# Fitting a nanobody to O-succinylbenzoate synthase

The surface this nanobody covers on O-succinylbenzoate synthase from Bacillales is a patchwork of helices, loops and short stretches of strand. A loop near the N-terminus lies beside a region from the middle of the chain, and together they present aromatic rings, aliphatic side chains and polar groups.

Target sequence: MLTNCSNHLQIFTEQTPFLSVSRIELFVIPALAVDATGHRVCLRLTSNQGIGWSELFASDTEDTIDLDRWSDLLQSFIGSVPLAPLDHFQYDKTDQDGRIIELFATAAQHILANSADSSTYKTNLEESVLRQRSVSYVSLD

Starting nanobody: QLQLVESGGGLVQAGGSMRLSCAASRNIKGFYVGWHRQAPGKQRELVAKILLSLTGYADSVKGRFTISRDNTKNTVYLQMNSLKVEDTAVYYCAALKINSETLYWGQGTQVTVSS

Structure prediction before any mutation:
């Protein structure tokens, strides 16, 4: 349904499926990417339809991580979140606030695309490692 | 409740520019806001949407239209450049509250692009 970049935008409707989001967590971990030092920011999304994950890389030299601001933005997504409006946003790499909201949307799409059983098992193993390596952790509910 | 009022429509020559405004009766920070349009005899289509700082556009308007918001004025704008006759439509502002499933519509503003 949402796999083609040439799809037109979905109109707003109250009949759009919703995801009931109960928890959003951020794990901030020192990391390396191609020719850059920085951090992985991993997002875990807990919902009535399962758990979703997403991540981004934040370069030490080009990006800013502001967990207080990002937490404030993400708090708007605790509750009943309409899914169709989350598709087909343009991401502006110079907009750090937009990056965290896109990270949320990616985790939500992960929930919709995946089997909950397989995701749950892998998530538990990665959570232990992520917690040990995190320099910062946030949990919203 | 939220009330939405569109303004800024009218008559414009092809190739011209126009800016629409969608004024909200209260703070819209936690809302998805979108501009829809409906041309005579056609179905309504979403042309631009904004959620916080994230924007999205229909292919037919990419590069020509820009959506933005000013939360201090509770207003969402649609800047329309390089207008074409096929952009002629009634333009509607809609807002969907993120965590309460409530959808609000404005009454629309007419945009007419003449050749």

Residues are numbered sequentially along each chain, without an antibody numbering scheme. All structures and effects here are computed rather than measured, with each effect drawn from a comparison of predicted interfaces.

At the start, the nanobody's Tyr32, His36, Leu46 and Leu103 gather around target Phe12. Its CDR2 loop covers target Phe89 and Ile101, while CDR3 runs past target Ser76, Phe77 and Ser80. Each variant makes one or more swaps in the parent sequence, meaning the best nanobody so far.

## Leu96→Ile

The Leu96→Ile swap in CDR3 is predicted to be inconsequential. Leucine rests against target Pro82, whereas isoleucine, which branches closer to the backbone, meets target Phe12. Elsewhere, binder Lys29 loses its salt bridge to target Asp72, and binder Leu103 its backbone hydrogen bond to target Glu14, at no evident net cost. The parent sequence stays.

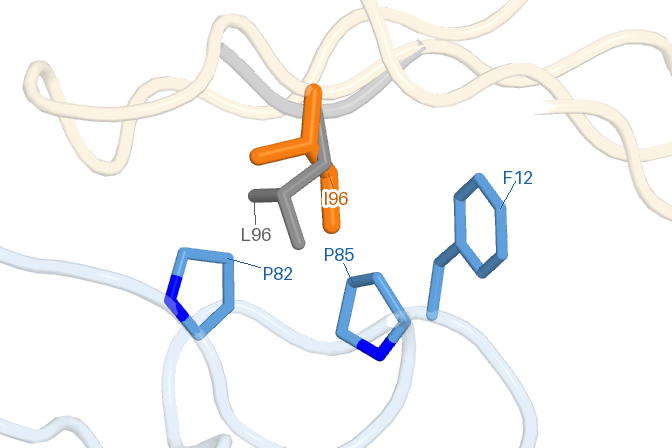
Leu96→Ile beside target Phe12, Pro82 and Pro85, with the old side chain gray, the new one orange and target residues blue. Only one of the repeated predictions is pictured each time, with dashes for its possible hydrogen bonds; the text follows the consensus of the predictions, so the two can differ.

## Leu96→Gly and Leu103→Ala

Modeling suggests that with Leu96→Gly and Leu103→Ala, both in CDR3, the binder retains its affinity. Gly96 gives up target Pro82 and only grazes Phe12. Ala103 keeps target Phe12 but no longer reaches Thr13 or Glu14. Binder His36 also lets go of that loop, while binder Leu52 picks up target Asp97. The contacts do not explain why so much trimming costs so little. Neither swap is kept.

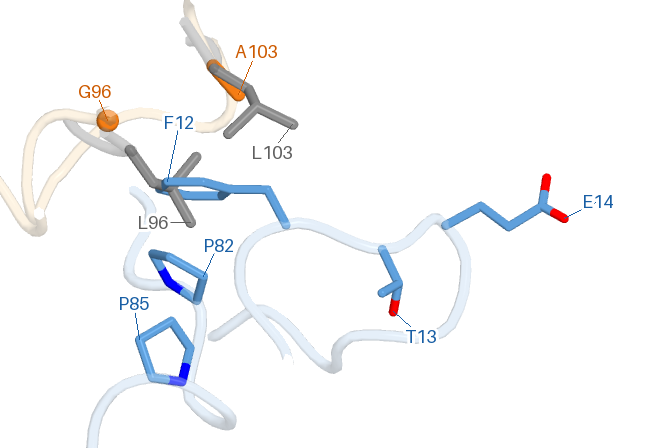
Leu96→Gly and Leu103→Ala with target Phe12, Thr13, Glu14, Pro82 and Pro85.

## Ile98→Thr

Predicted affinity for Ile98→Thr is greatly improved. In CDR3, isoleucine simply lies against target Ser76 and Phe77. Threonine keeps the Phe77 contact and adds a hydrogen bond to the Ser76 backbone. Binder Asn99 now settles against the same residues and binder Leu96 reaches target Phe12, although the bond from binder Leu103 to target Glu14 is lost.

Threonine is branched like isoleucine but smaller, and its hydroxyl probably suits a spot where the target exposes backbone beside a ring. This variant becomes the parent sequence.

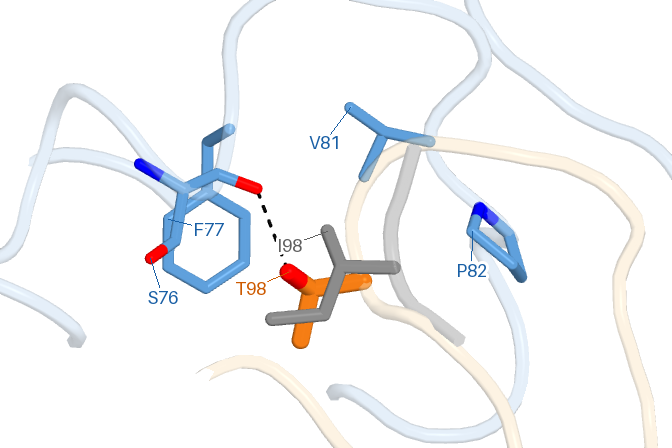
Ile98→Thr with target Ser76, Phe77, Val81 and Pro82.

## Gly30→Asn, Tyr32→Phe and Leu54→Val

Together, Gly30→Asn, Tyr32→Phe and Leu54→Val are predicted to enhance affinity over the parent sequence. In CDR1, Asn30 leans on target Ser76, which glycine hardly reaches. Phe32 sheds the tyrosine hydroxyl, keeps target Phe12, Pro85, Leu86 and Phe89, and adds Pro82. In CDR2, Val54 holds target Phe89, Tyr91 and Ile101 but leaves Gly98. Elsewhere, binder Glu101 gains a hydrogen bond to target Ser80.

A plain phenyl ring may suit the nonpolar patch around position 32, but no single swap can take the credit. All three are carried forward.

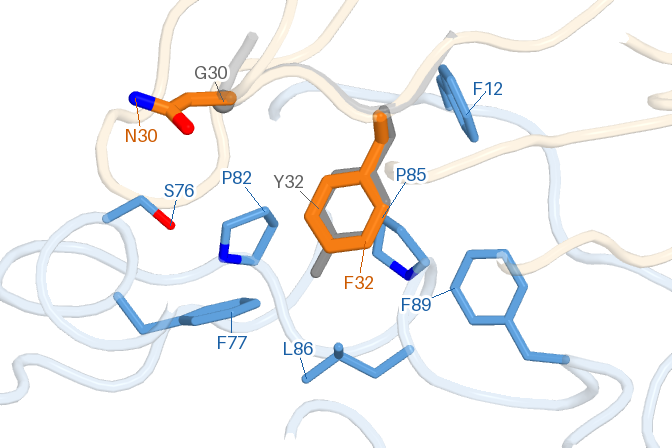
Tyr32→Phe and Gly30→Asn with target residues including Phe12, Ser76, Pro82 and Phe89.

## Phe32→Pro, Tyr57→Ile and Ser100→Gly

Versus the parent sequence, the variant with Phe32→Pro, Tyr57→Ile and Ser100→Gly is predicted to be a far weaker binder. It cannot be placed reliably on the target, so its contacts are unknown. In the parent sequence, Phe32 fills the nonpolar patch, Tyr57 in CDR2 skims target Leu9, and Ser100 in CDR3 bonds backbone to backbone with target Ser80. Proline is a plausible culprit, since it removes the ring and constrains CDR1, but its effect is not isolated. The swaps are dropped.

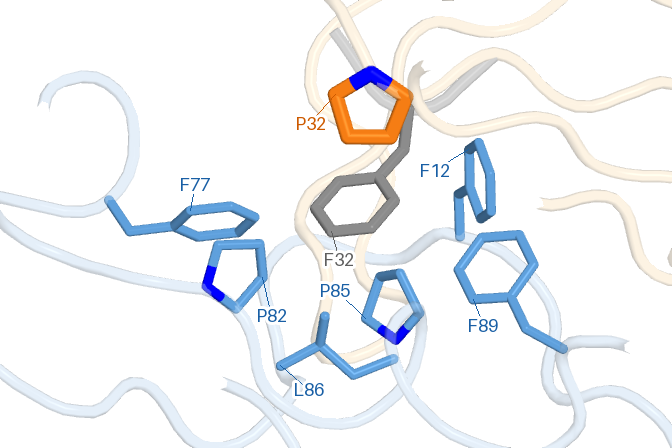
Phe32→Pro, laid onto the parent sequence's pose, with target residues including Phe12, Pro85, Leu86 and Phe89.

## Thr55→Met and Asn99→His

For Thr55→Met with Asn99→His, the computed verdict is strongly detrimental. Position 55 in CDR2 keeps its main-chain hydrogen bond with target Gln90. In CDR3, Asn99 hydrogen-bonds to the backbone of target Ser76 and Ile78 and touches Gly79. Histidine retains Ser76 and a backbone bond with Ser80 but loses Ile78 and Gly79. Binder Glu101 also stops packing against target Ser80.

The bulkier ring may fit this stretch less well than a compact amide, though methionine could share the blame. The parent sequence stands.

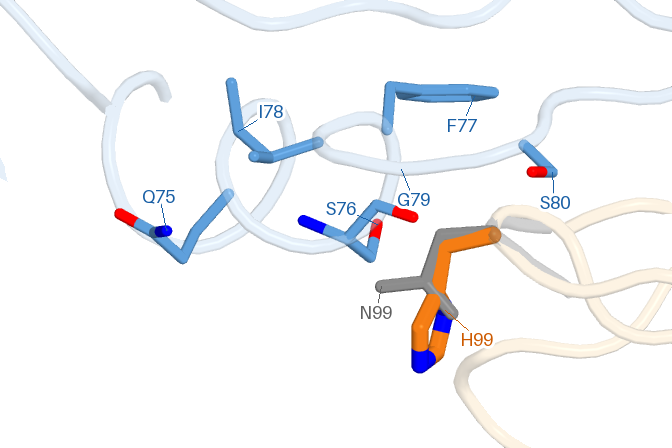
Asn99→His along target residues Gln75 to Ser80.

## Ala58→Trp

With Ala58→Trp, predicted affinity is essentially unaltered. This CDR2 alanine only brushes target Leu9, while tryptophan lies against His8 and hydrogen-bonds to it and to the Asn7 backbone. Binder Leu96 regains target Phe12, but binder Glu101 loses its bond to target Ser80. Contacts at the rim may be too exposed to water to add much. The swap is not kept.

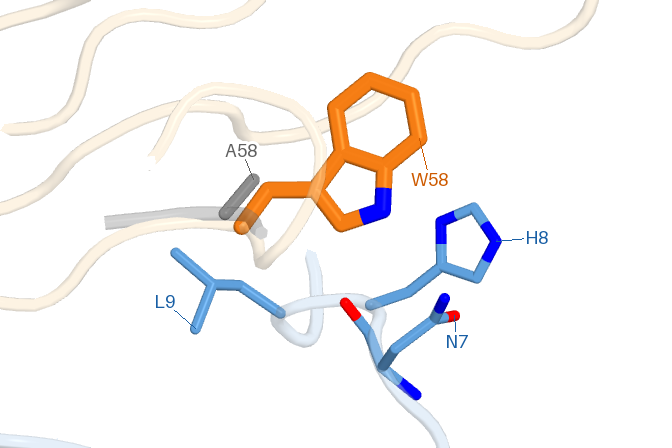
Ala58→Trp with target Asn7, His8 and Leu9.

## Asn30→Ser

Asn30→Ser is expected to preserve the affinity of the parent sequence. The smaller CDR1 side chain trades packing against target Ser76 for a hydrogen bond to it, while the bond from binder Glu101 to target Ser80 disappears. Either small polar residue seems to serve here, and Asn30 stays.

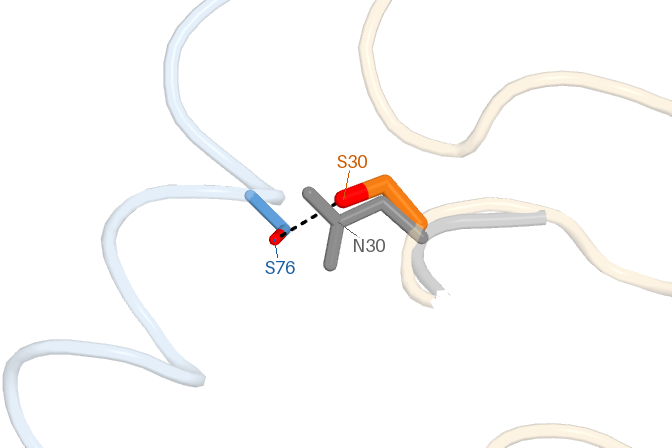
Asn30→Ser next to target Ser76.

## Asn30→Lys, Val54→Leu and Thr98→Ile

Against the parent sequence, the variant with Asn30→Lys, Val54→Leu and Thr98→Ile is modeled as much the weaker binder. Lys30 scarcely meets target Ser76. Leu54 extends its reach to target Asp97 and Gly98, while binder Leu52 loses target Ile101. Ile98 still lies on target Ser76 and Phe77 but cannot make threonine's hydrogen bond. Undoing the earlier gain at position 98 is a likely cause, although the other swaps may contribute. None is retained.

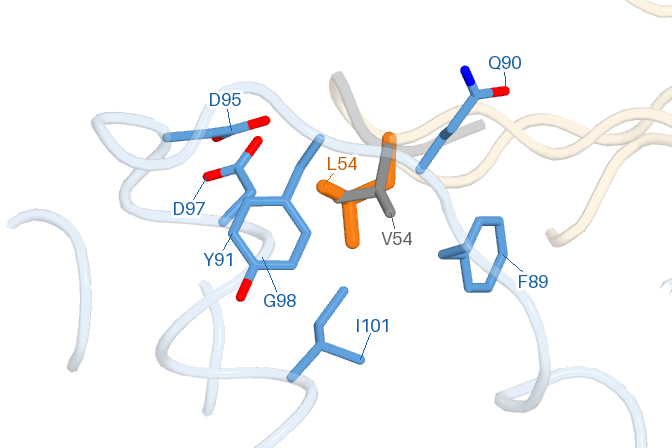
Val54→Leu with target residues including Phe89, Tyr91, Asp97, Gly98 and Ile101.

## Leu96→Ile and Ser100→Gly

Pairing Leu96→Ile with Ser100→Gly is predicted to be beneficial. Ile96 touches target Phe12 as well as Pro82, where leucine reaches only the proline. Gly100 keeps the backbone bond with target Ser80, which needs no side chain, and binder Thr98 gains a further hydrogen bond to target Ser76.

Leu96→Ile alone is neutral in the starting nanobody, so the gain may depend on glycine's flexibility or on the swaps adopted since. This variant becomes the parent sequence.

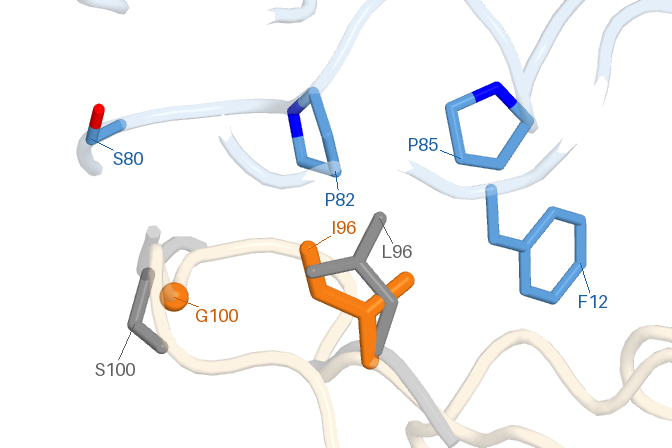
Leu96→Ile and Ser100→Gly with target Phe12, Ser80, Pro82 and Pro85.

## Phe32→Trp and Ser53→Lys

Modeling suggests that the binder keeps its affinity after Phe32→Trp and Ser53→Lys. Tryptophan holds target Phe12 and Pro85 but loses Pro82, Leu86 and Phe89. In CDR2, Lys53 rests against target Asp95 in place of serine's hydrogen bond. Binder Lys49 and Leu51 both lose target Phe89, while Lys49 gains a bond to the target His88 backbone and binder Leu52 meets target Asp97. These shifts may offset one another. The parent sequence is unchanged.

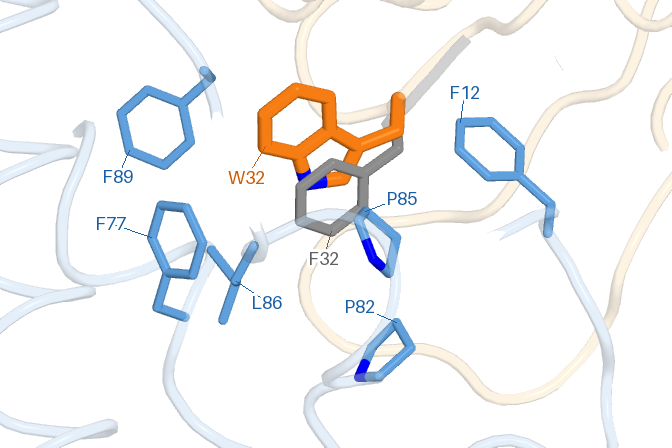
Phe32→Trp among target Phe12, Phe77, Pro82, Pro85, Leu86 and Phe89.

## Asn99→Pro

Predicted affinity for Asn99→Pro is severely compromised. Proline still sits against target Ser76, Ile78 and Gly79, but the hydrogen bonds to the Ser76 and Ile78 backbone vanish, along with the Phe77 contact. Neighboring binder Thr98 also loses target Phe77 and a bond to Ser76.

This lone swap shows that position 99 matters in the predictions. Proline cannot donate a hydrogen bond and restricts the loop's shape, and both probably hurt. Asn99 stays.

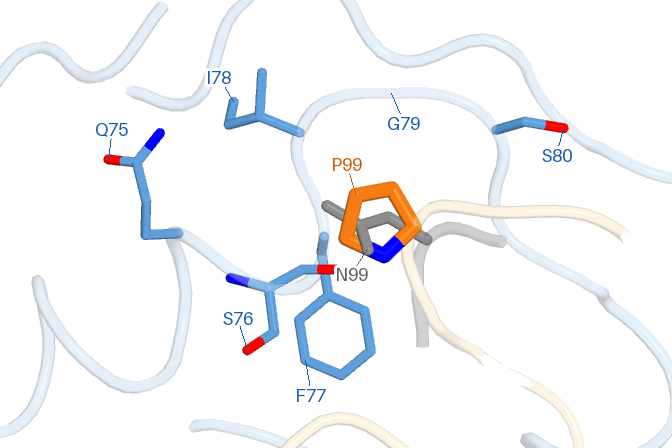
Asn99→Pro along target residues Gln75 to Ser80.

## Val54→Arg, Gly56→Val and Asn99→Tyr

Compared with the parent sequence, Val54→Arg, Gly56→Val and Asn99→Tyr are predicted to reduce affinity sharply. No dependable binding geometry emerges, so only the old contacts offer clues. Arginine brings a charge to where valine meets target Phe89, Tyr91, Gly98 and Ile101. Val56 adds bulk where the CDR2 glycine skims target Leu9, His88 and Phe89. Tyrosine removes the amide that bonds to the target backbone. Any of these could be responsible, and all are discarded.

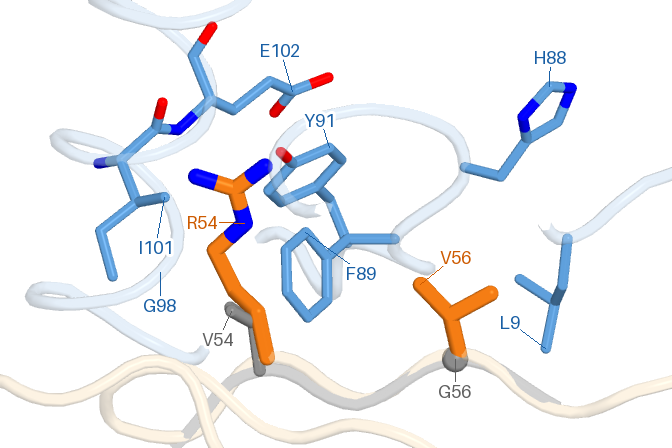
Val54→Arg and Gly56→Val, laid onto the parent sequence's pose, with target residues including Leu9, His88, Phe89, Tyr91 and Ile101.

## Lys49→His and Thr98→Gln

Next to the parent sequence, the variant with Lys49→His and Thr98→Gln is expected to be the weaker binder. In CDR2, His49 keeps target Phe12, Phe89 and the bond to the Asp87 backbone, but misses the Pro85 backbone that lysine reaches. Gln98 touches target Ser76 and Phe77 without threonine's hydrogen bonds, though binder Asn30 gains one to Ser76. Reach and geometry seem to matter alongside polarity, but the two effects cannot be separated. Neither swap is adopted.

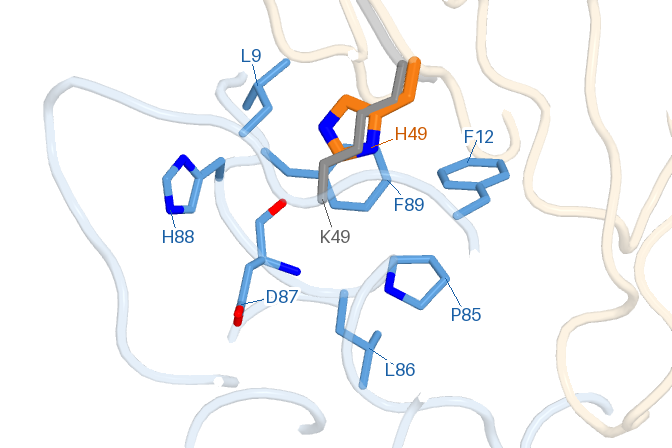
Lys49→His with target residues including Phe12, Pro85, Asp87 and Phe89.

## Val54→Pro and Gly100→Ser

The computed effect of Val54→Pro with Gly100→Ser is negligible. Proline covers target Phe89, Tyr91, Gly98 and Ile101 just as valine does, suggesting that a compact nonpolar residue is enough. Ser100 keeps the backbone bond with target Ser80. Binder Ile96 gains target Phe18, while binder Thr98 loses a bond to target Ser76. The parent sequence remains.

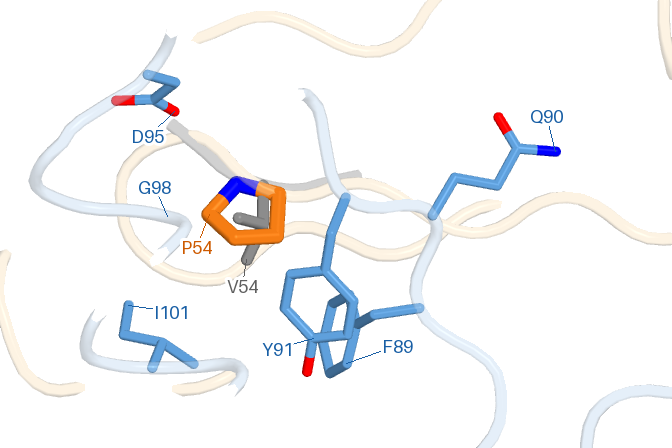
Val54→Pro with target residues including Phe89, Tyr91, Gly98 and Ile101.

## Val33→Tyr and Ala94→Met

Modeling suggests that with Val33→Tyr and Ala94→Met the binder loses affinity. Tyr33 in CDR1, like valine, makes only glancing contact with target Phe12, while Met94 at the base of CDR3 presses on that ring, which alanine hardly reaches. Binder Arg44 gains target Ile11, but binder Leu103 loses its backbone bond to target Glu14. The added bulk may crowd the nanobody's own side chains, though the contacts do not settle this. Both swaps are left behind.

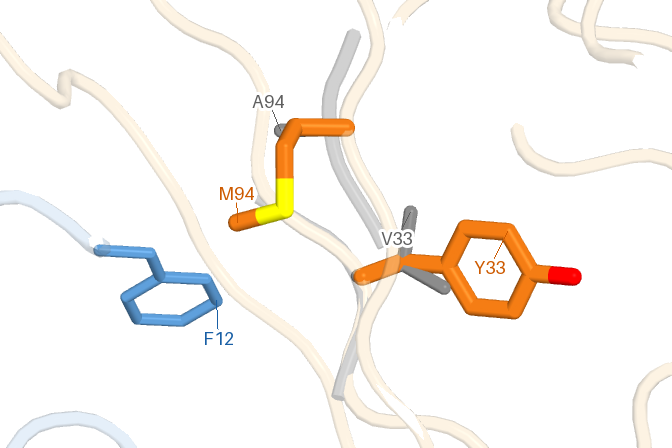
Ala94→Met and Val33→Tyr beside target Phe12.

## What this target wants from a binder

The best design carries Gly30→Asn, Tyr32→Phe, Leu54→Val, Leu96→Ile, Ile98→Thr and Ser100→Gly. It is predicted to bind far better than the starting nanobody, with a confidently modeled interface.

Final sequence: QLQLVESGGGLVQAGGSMRLSCAASRNIKNFFVGWHRQAPGKQRELVAKILLSVTGYADSVKGRFTISRDNTKNTVYLQMNSLKVEDTAVYYCAAIKTNGETLYWGQGTQVTVSS

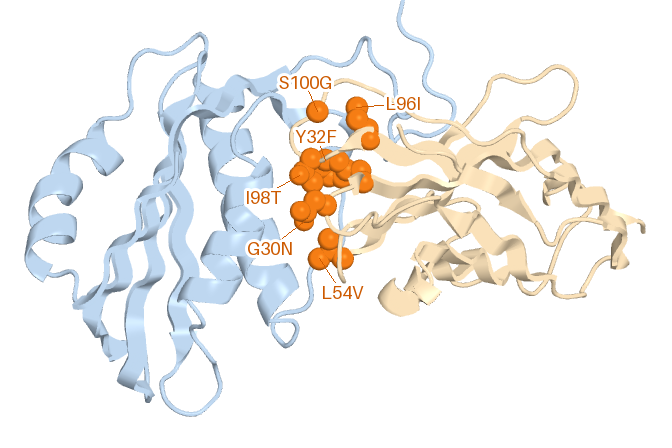
The final complex, with the target pale blue, the binder pale orange and side chains that differ from the start as orange spheres.

The predictions most clearly favor small hydrogen-bonding side chains facing the target backbone from Ser76 to Ser80. Binder Thr98 and Asn99 fill that role, while position 100 bonds through its main chain and accepts glycine or serine.

Around target Phe12, Pro82 and Phe89, they favor an aromatic ring at binder position 32, accompanied in the final design by Ile96, Leu103 and the framework's His36 and Leu46. Binder Lys49 reaches past the rings to the target backbone. Toward target Tyr91 and Ile101, a compact nonpolar residue such as valine or proline suits binder position 54.

The predictions argue against isoleucine at binder position 98 and proline at 99. More tentatively, since these swaps come in combinations, they disfavor rings at 99, glutamine at 98, proline at 32, histidine at 49, arginine at 54, and extra bulk at 33, 56 and 94. Added contact at the rim brings no predicted gain, whereas matching the target's exposed backbone does.